Designing a minibinder against a Eurotiomycetidae ketoreductase (KR) domain-containing protein

Target sequence: MRFAVSGNAAFTGGAGMLALASARALLEHGLAGLALLDLPAALEKGDSAITTLRQDFPAAKIVTFPCDVTDAQGMNTIAQQVRDQLGSVNILCCFAGMVNCVAAEDLAIEQWRRVIDVNTTGSWIAAQAFGRYHPCHLFPER

Starting binder, 73 residues: MSEDYRWKVAIIHPLKGRSIDEVVELILEIISRAQEEDASVLIVVLPDPDSEEARELLERFRSGFDVVRVESS

Here is the predicted structure of the unmutated complex.
């Protein structure tokens, strides 16, 4: 393989199609551990594909966490649980809030605001939670 | 402490004419290249990178990370 990947990853939106395809590729190239974070319904829908990943990569640690990316306190708790189970996280992929891009004009304003909130706020919340191995000012306010 | 500033950020828009396989290969390349520099990596997938909300998010990340912006160019 031209690429080598090491360490442990956490994925928000981890039960989605792009996330699972990315998970397979990272595992194929050497990823040791993987945490898939998604809403409970998404994890249920993706269970068969996640089971297949575990079967195909029996030496890897693959764990799932029910997670709402817009819940900052919940995300902080989950990030610590991921670190406890995997040891560290050096890769964070934020797939949450990926909806099929029907043109924005087809969405009601409230649906559009929810999509924006999941996508942008959820990525920020995950970045803060997983980047907090030590107290620091990763994201200065301005 | 200083290790937190070794996170690289990549912003990806998978819907701009890319197949899933192409986006996956791009993610893999970005992660592998960051690890050659001993950097942790954050990948953010945005459905609309041209939106004002996406630009605001990128500005937040630029203030705290070494941002590697990747889109369909």
């Amino acid at each position: 393989m031209r690429f080598a990947v090491s360490g442990n990853a956490a994925f928000t939106g981890g039960a989605g199609m792009l996330a699972l395809a990315s998970a397979r590729a990272l595992l194929e190239h050497g990823l040791a551990g993987l945490a898939l974070l998604d809403l409970p319904a998404a994890l249920e829908k993706g269970d068969s594909a996640i089971t297949t990943l575990r079967q195909d990569f029996p030496a890897a640690k693959i764990v799932t966490f029910p997670c709402d990316v817009t819940d900052a306190q919940g995300m902080n708790t989950i990030a610590q649980q991921v670190r406890d189970q995997l040891g560290s996280v050096n890769i964070l992929c934020c797939f949450a809030g990926m909806v099929n891009c029907v043109a924005a004009e087809d969405l009601a304003i409230e649906q559009w605001r929810r999509v924006i909130d999941v996508n942008t706020t959820g990525s920020w919340i995950a970045a803060q939670a997983f980047g907090r191995y030590h107290p620091c000012h990763l994201f200065p306010e301005r | 402490m200083s290790e937190d500033y070794r996170w690289k950020v990549a912003i990806i828009h998978p819907l701009k004419g890319r197949s899933i396989d192409e986006v996956v290969e791009l993610i893999l390349e970005i992660i592998s290249r960051a690890q050659e520099e001993d950097a942790s990596v954050l990948i953010v997938v945005l459905p609309d990178p041209d939106s004002e909300e996406a630009r605001e998010l990128l500005e937040r990340f630029r203030s705290g990370f070494d941002v590697v912006r990747v889109e369909s160019s």

The site centres on a target strand, I91 to C94, which pairs with the binder's second strand. On one side, the binder's first helix meets target F3, L18, L26 and F95. On the other, its second helix lies along the target helix bearing I116, T120, W124 and A127.

All structures here are computed, and each change in binding reflects how a predictive model rates that variant's interface, with nothing measured. Each candidate is made from, and compared with, the current lead, the best design so far. Residues belong to the binder unless marked as the target's.

Problem 1. How does the starting design respond to G17D, V24G, L42V and R60Q?

Solution. Predicted binding is stronger, and this candidate becomes the current lead. In the first helix, V24 rested against target A21 and S22, whereas glycine only grazes target S22 and A25. V42 keeps the contact with target L92, Q60 keeps target W124, and position 17 stays off the interface. Smaller side chains may let the partners settle together, but no single substitution can take the credit.

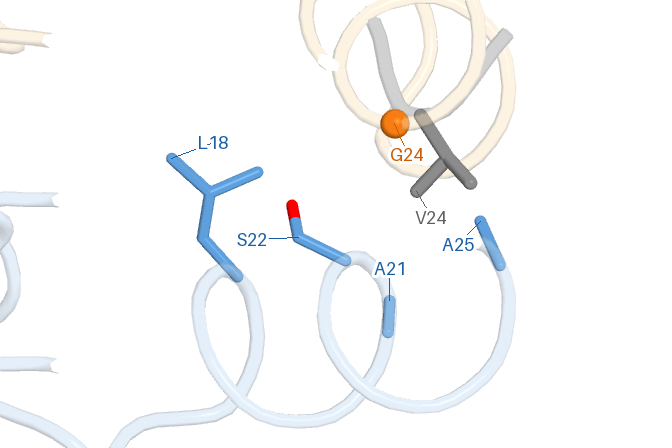
V24G beside target L18, A21, S22 and A25, with the old side chain gray, the new orange and target residues blue. The close-ups each come from a single predicted structure, whose polar contacts are dashed; the discussion ignores those that don't recur across predictions.

Problem 2. What follows from F61K, in the second helix?

Solution. A large predicted loss. The phenylalanine lay against target W124 and A127, while lysine finds no lasting partner. The binder shifts, and the V45 backbone loses its hydrogen bond to target N119. A charged chain is probably a poor substitute for a ring on this nonpolar patch.

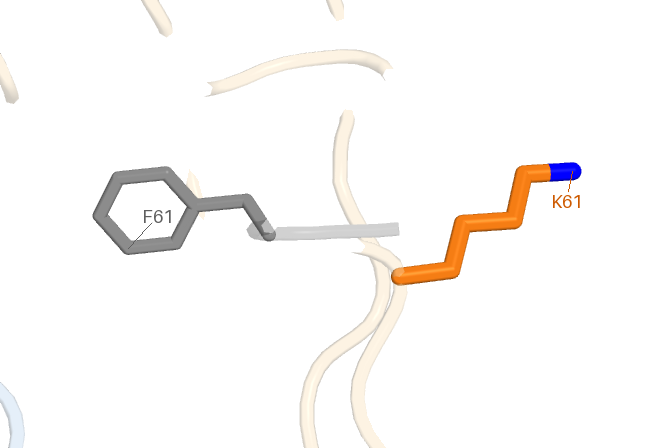
F61K, with the old binder overlaid on the new pose and no target residue near enough to draw.

Problem 3. Suppose the same helix receives L57R and Q60L. What happens?

Solution. Predicted binding is weaker. R57 forms a salt bridge with target D117 but gives up leucine's contacts with target T120 and W124, and L60 only brushes that tryptophan. The charge pair apparently cannot repay the lost packing.

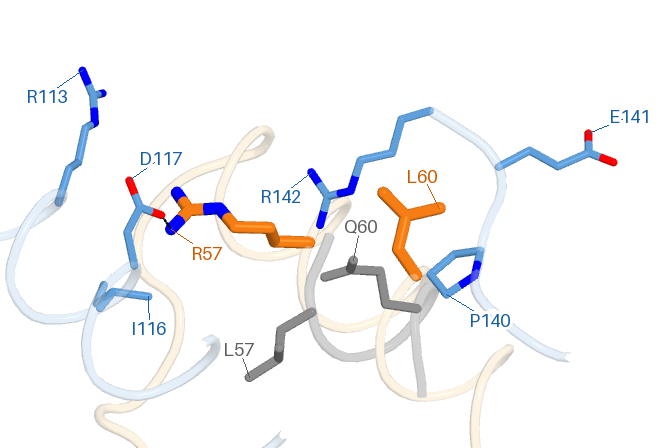
L57R and Q60L near target R113, I116, D117 and R142, with the old binder overlaid on the new pose.

Problem 4. How does a candidate with G24T, V42M, P47F and Q60P fare?

Solution. It shows a predicted loss. T24 and M42 touch more of the target than their predecessors, but the pose changes. Loop residue P47 nestled among target M98, C101, W112, I116 and N119, whereas phenylalanine merely skims target V99, suggesting that it does not fit. P60 loses target W124 and may also distort its helix.

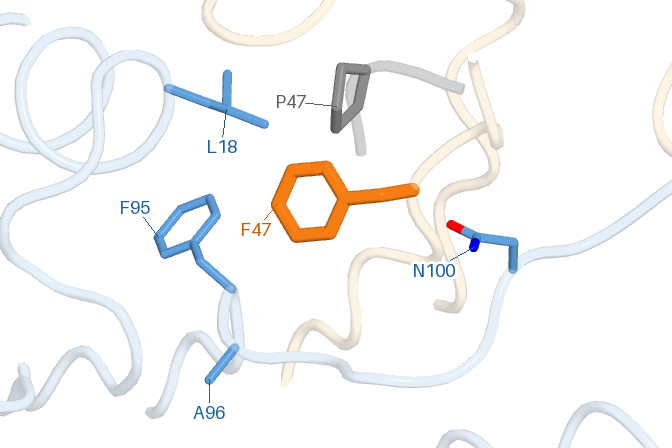
P47F near target L18, F95, A96 and N100, with the old binder overlaid on the new pose.

Problem 5. What is the effect of S2T, V23I, I27Y and L57F?

Solution. Predicted binding is much weaker. Position 2 stays clear of the target, I23 keeps target L18, and Y27 adds target S22 to its contact with target F95. However, F57 lacks leucine's contact with target W124, and P14 and I20 leave target L18. Extra bulk in both helices may spoil the fit.

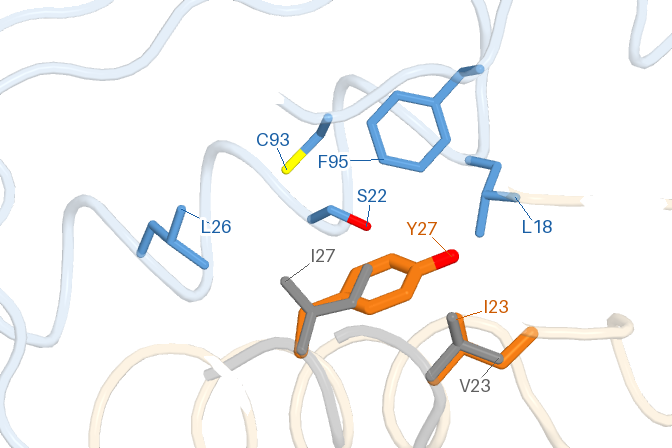
I27Y and V23I among target L18, S22, L26, C93 and F95.

Problem 6. What does F65I do in the loop after the second helix?

Solution. It brings a predicted loss. F65 shared target W124 and A127 with F61, while isoleucine meets target L138 instead. The shorter, branched side chain seems unable to cover the same patch.

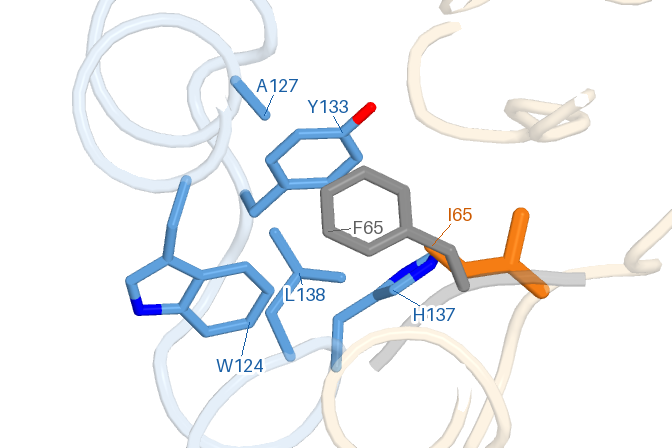
F65I with target W124, A127, Y133, H137 and L138.

Problem 7. Where do W7N, P14I, E29I and F61M leave the design?

Solution. With weaker predicted binding. Loop residue W7 leaned on target N90, F130 and G131, and asparagine holds none of them. I14 keeps target L18 but loses target M98, while I29 and M61 retain their predecessors' partners. The missing tryptophan ring is a plausible cause, though it is not tested alone.

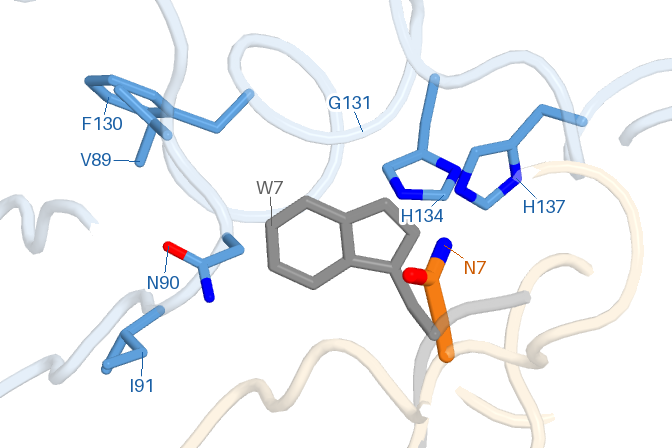
W7N near target V89, N90, I91, F130 and G131.

Problem 8. What comes of F61I alone?

Solution. The result is a predicted loss. Isoleucine scarcely reaches target W124 and loses target A127. Taken with F61K, this suggests that being nonpolar helps here, but that the reach or flat face of phenylalanine matters too.

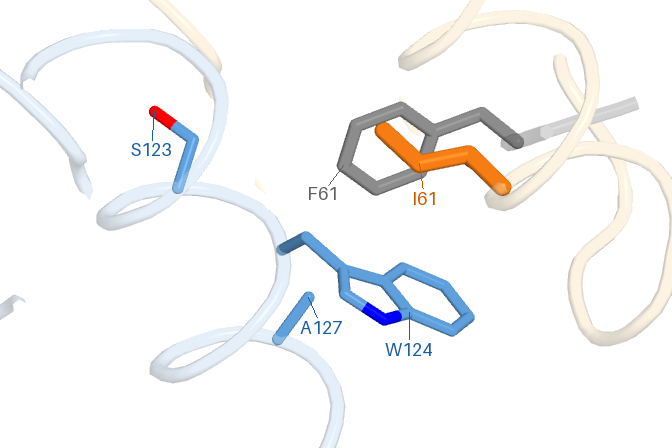
F61I beside target S123, W124 and A127.

Problem 9. How does P47A, just past the second strand, compare with the current lead?

Solution. It gives a predicted gain and is carried forward. Alanine retains only target C101 and N119 from proline's partners, but its backbone now forms a hydrogen bond with target N119. Proline has no backbone NH to donate, so alanine may help by supplying one while staying small, unlike the phenylalanine tried earlier.

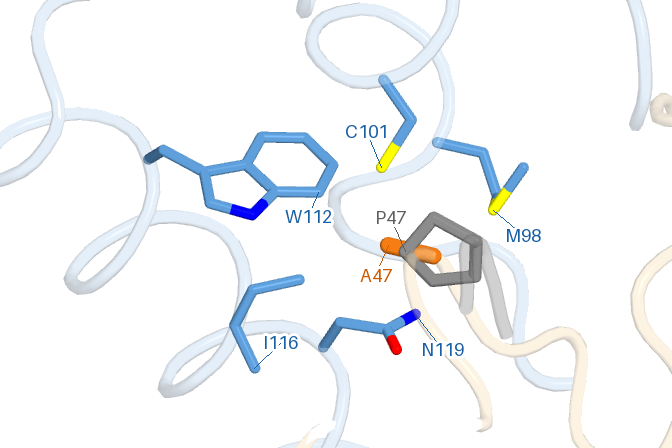
P47A among target M98, C101, W112, I116 and N119.

Problem 10. What happens with R6P and E53R?

Solution. Predicted binding is about the same, so the current lead stays. In the second helix, R53 keeps target I116 and T120, adding a salt bridge to target D117 and hydrogen bonds to target T120 and T121. P6 lightly touches target R132 to H134. The new polar bonds may do little more than replace bonds to water.

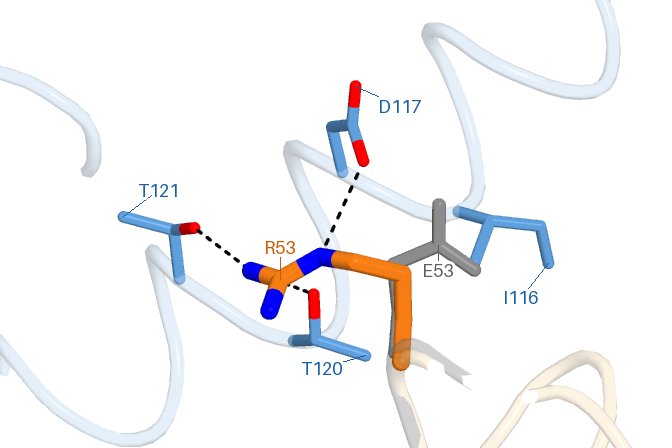
E53R with target I116, D117, T120 and T121.

Problem 11. How does the pair L15T and A54L perform?

Solution. Predicted binding weakens. Loop residue L15 lay against target M98, a contact the smaller, more polar threonine drops. L54 loses alanine's faint touch on target T120. The backbone hydrogen bonds from V45 and A47 to target N119 also disappear, which may contribute.

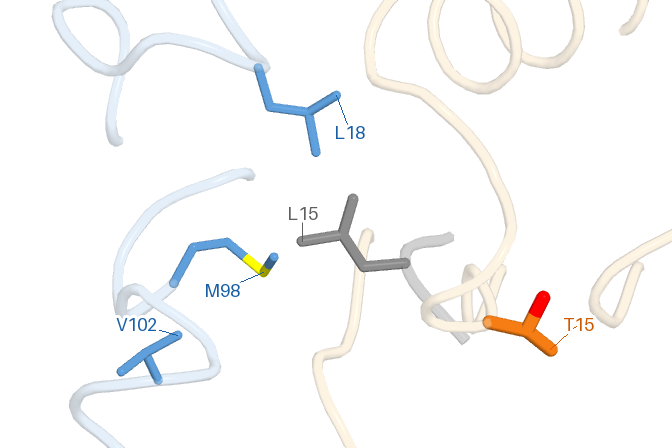
L15T near target L18, M98 and V102.

Problem 12. What do E37Q, in the first helix, and V42A, in the second strand, produce?

Solution. A predicted gain, and both join the current lead. Position 37 has no stable target contact before or after. A42 still touches target L92, and W7 now reaches that leucine too. Trimming the strand's side chain may make room for the tryptophan.

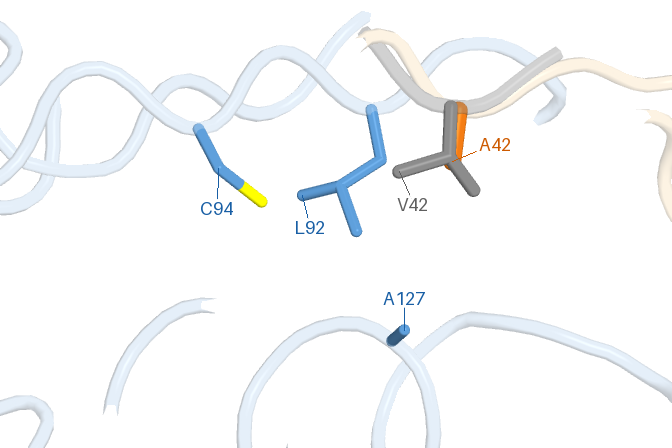
V42A beside target L92, C94 and A127.

Problem 13. What results from R6P, L15V, I43V and Q60R?

Solution. There is no clear predicted change, and none is kept. P6 loosens arginine's contact with target Y133 and H134, and V15 loses target L18. V43 drops target C93 but preserves the backbone hydrogen bonds to target L92 and C94, while R60 still meets target W124. The intact strand pairing may explain this tolerance.

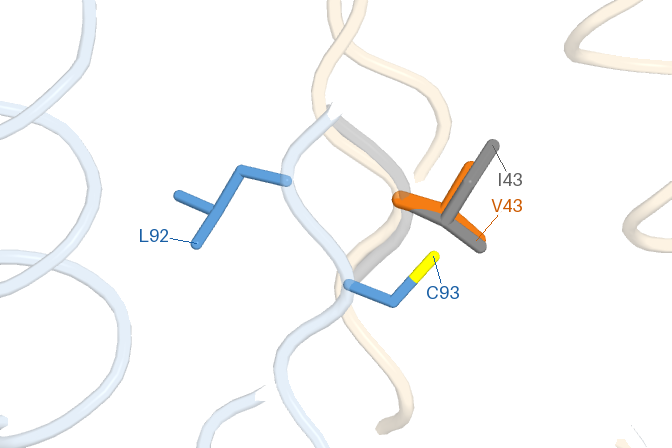
I43V with target L92 and C93.

Problem 14. How does a candidate carrying R6Q, W7I, I43V and E53L rank?

Solution. It suffers a large predicted loss. In the current lead, W7 sits between target segments V89 to L92 and F130 to R132, with a backbone hydrogen bond to target R132. Isoleucine only skims target G131 and P135, and Q6 loses target Y133 and H134. V43 and L53 keep the old contacts, so the loop substitutions are the likelier cause.

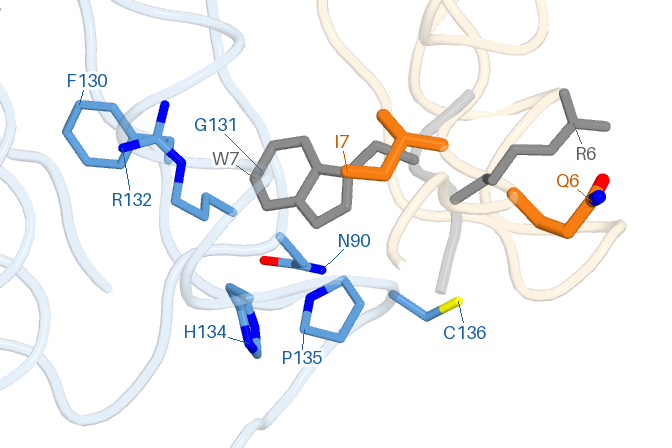
W7I and R6Q near target N90, F130, G131, R132, H134 and P135.

Problem 15. What if A42V is made by itself?

Solution. Predicted binding is weaker. Valine touches target L92 just as alanine does, but W7 loses target I91 and L92. Because Q37 remains, this isolates the benefit of alanine at 42 and supports the idea that it leaves space for W7.

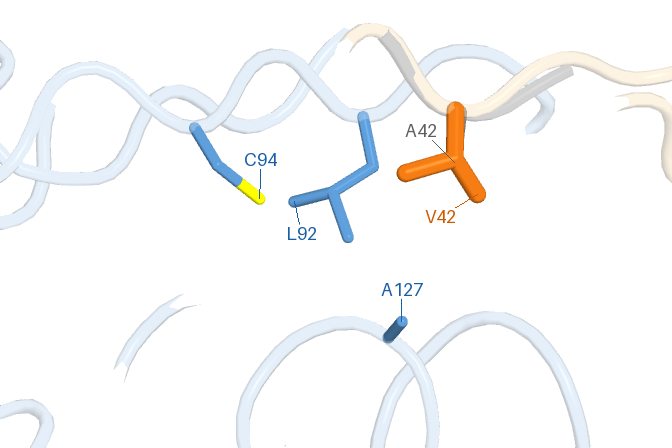
A42V beside target L92, C94 and A127.

Problem 16. And what of I43V by itself, one step along the strand?

Solution. Predicted binding is essentially unchanged, and I43 stays. Both residues touch target C93 and make the backbone hydrogen bonds to target L92 and C94. Isoleucine's extra carbon appears to add little.

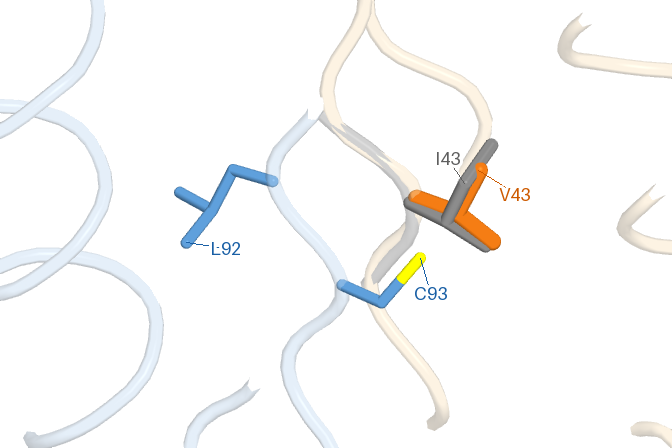
I43V next to target L92 and C93.

Problem 17. What happens when G24V accompanies A42V?

Solution. The pair gives a predicted loss. V24 regains target A21 and S22, but L15 and I20 come away from target L18, as though valine props the helix outward. W7 again loses target L92. Since A42V alone is also unfavorable, the separate effect of G24V remains uncertain.

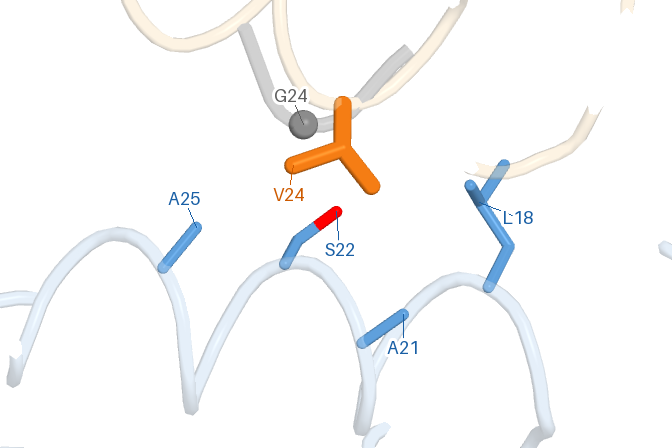
G24V with target L18, A21, S22 and A25.

Problem 18. How do I43M, L46M, L57W and S63A affect the design?

Solution. Predicted binding falls sharply. W57 touches target T120 and S123 and donates a hydrogen bond to the former's backbone, but loses target W124. A63 cannot make serine's hydrogen bond to target R142, and the methionines change their own contacts little. Both backbone bonds to target N119 vanish, perhaps because the bulky tryptophan pushes the partners apart.

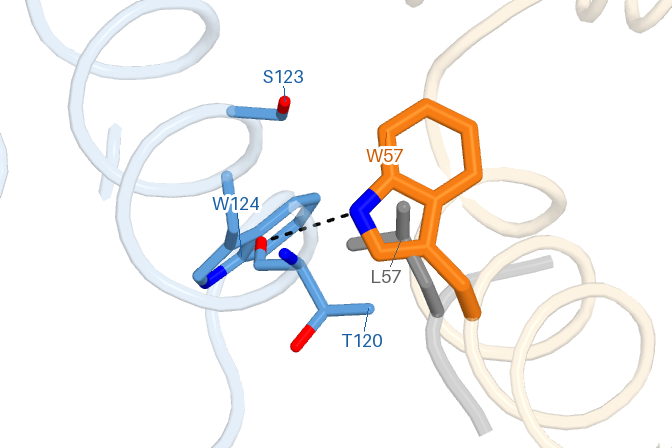
L57W against target T120, S123 and W124.

Problem 19. What is the outcome of Y5R, Q35F, V41D and E53S?

Solution. The predicted loss is large. D41 forms a salt bridge with target R132, but valine's backbone bonds to target N90 and L92 pass to A42, suggesting that the strand slips out of register. F35 trades a hydrogen bond to the target S6 backbone for contact with target V5, S6 and I91. S53 exchanges target I116 and T120 for a hydrogen bond to target D117, and R5 has no stable partner. The altered strand pairing is a likely cause, though not an isolated one.

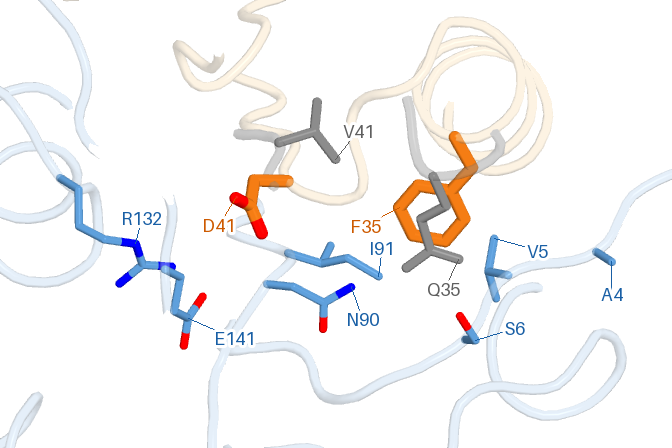
Q35F and V41D near target V5, S6, N90, I91 and R132.

The best design overall is candidate 12, with much stronger predicted binding than the start. It carries G17D, V24G, E37Q, L42A, P47A and R60Q.

Final sequence: MSEDYRWKVAIIHPLKDRSIDEVGELILEIISRAQEQDASVAIVVLADPDSEEARELLEQFRSGFDVVRVESS

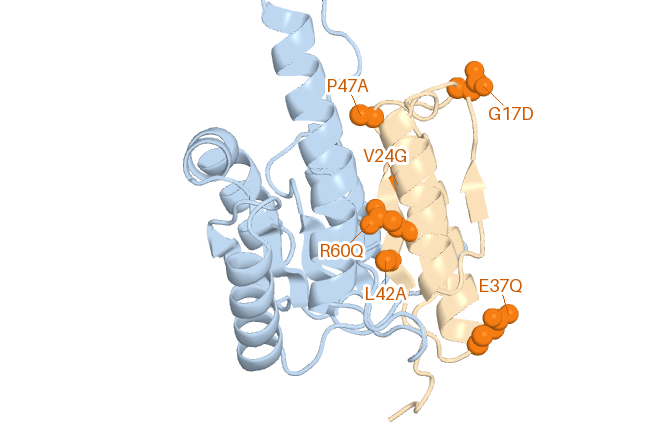
The final complex, with the target pale blue, the binder pale orange and side chains that differ from the start as orange spheres.

The predictions favor a binder whose strand residues 41, 43 and 45 pair with the backbone of target N90, L92 and C94. Branched nonpolar side chains suit these positions, with isoleucine and valine equally acceptable at 43. Alanine is favored at 42, where it seems to let W7 reach target L92, and at 47, whose backbone joins that of V45 in bonding to target N119.

Around this strand, they favor tryptophan at 7, phenylalanine at 61 and 65 over target W124 and A127, and leucine at 57 against target T120 and W124. In the first helix, I27, L28 and I31 supply nonpolar contacts, and glycine is accepted at 24. The evidence for 7, 24 and 57 comes only from combined substitutions.

The predictions argue against shrinking the aromatic residues at 7, 61 and 65, and against lysine at 61. More tentatively, they disfavor bulk at 42, 47 or 57 and charge at 41 or 57. No candidate with a new salt bridge shows a predicted gain, so close nonpolar fit and intact backbone hydrogen bonds come first.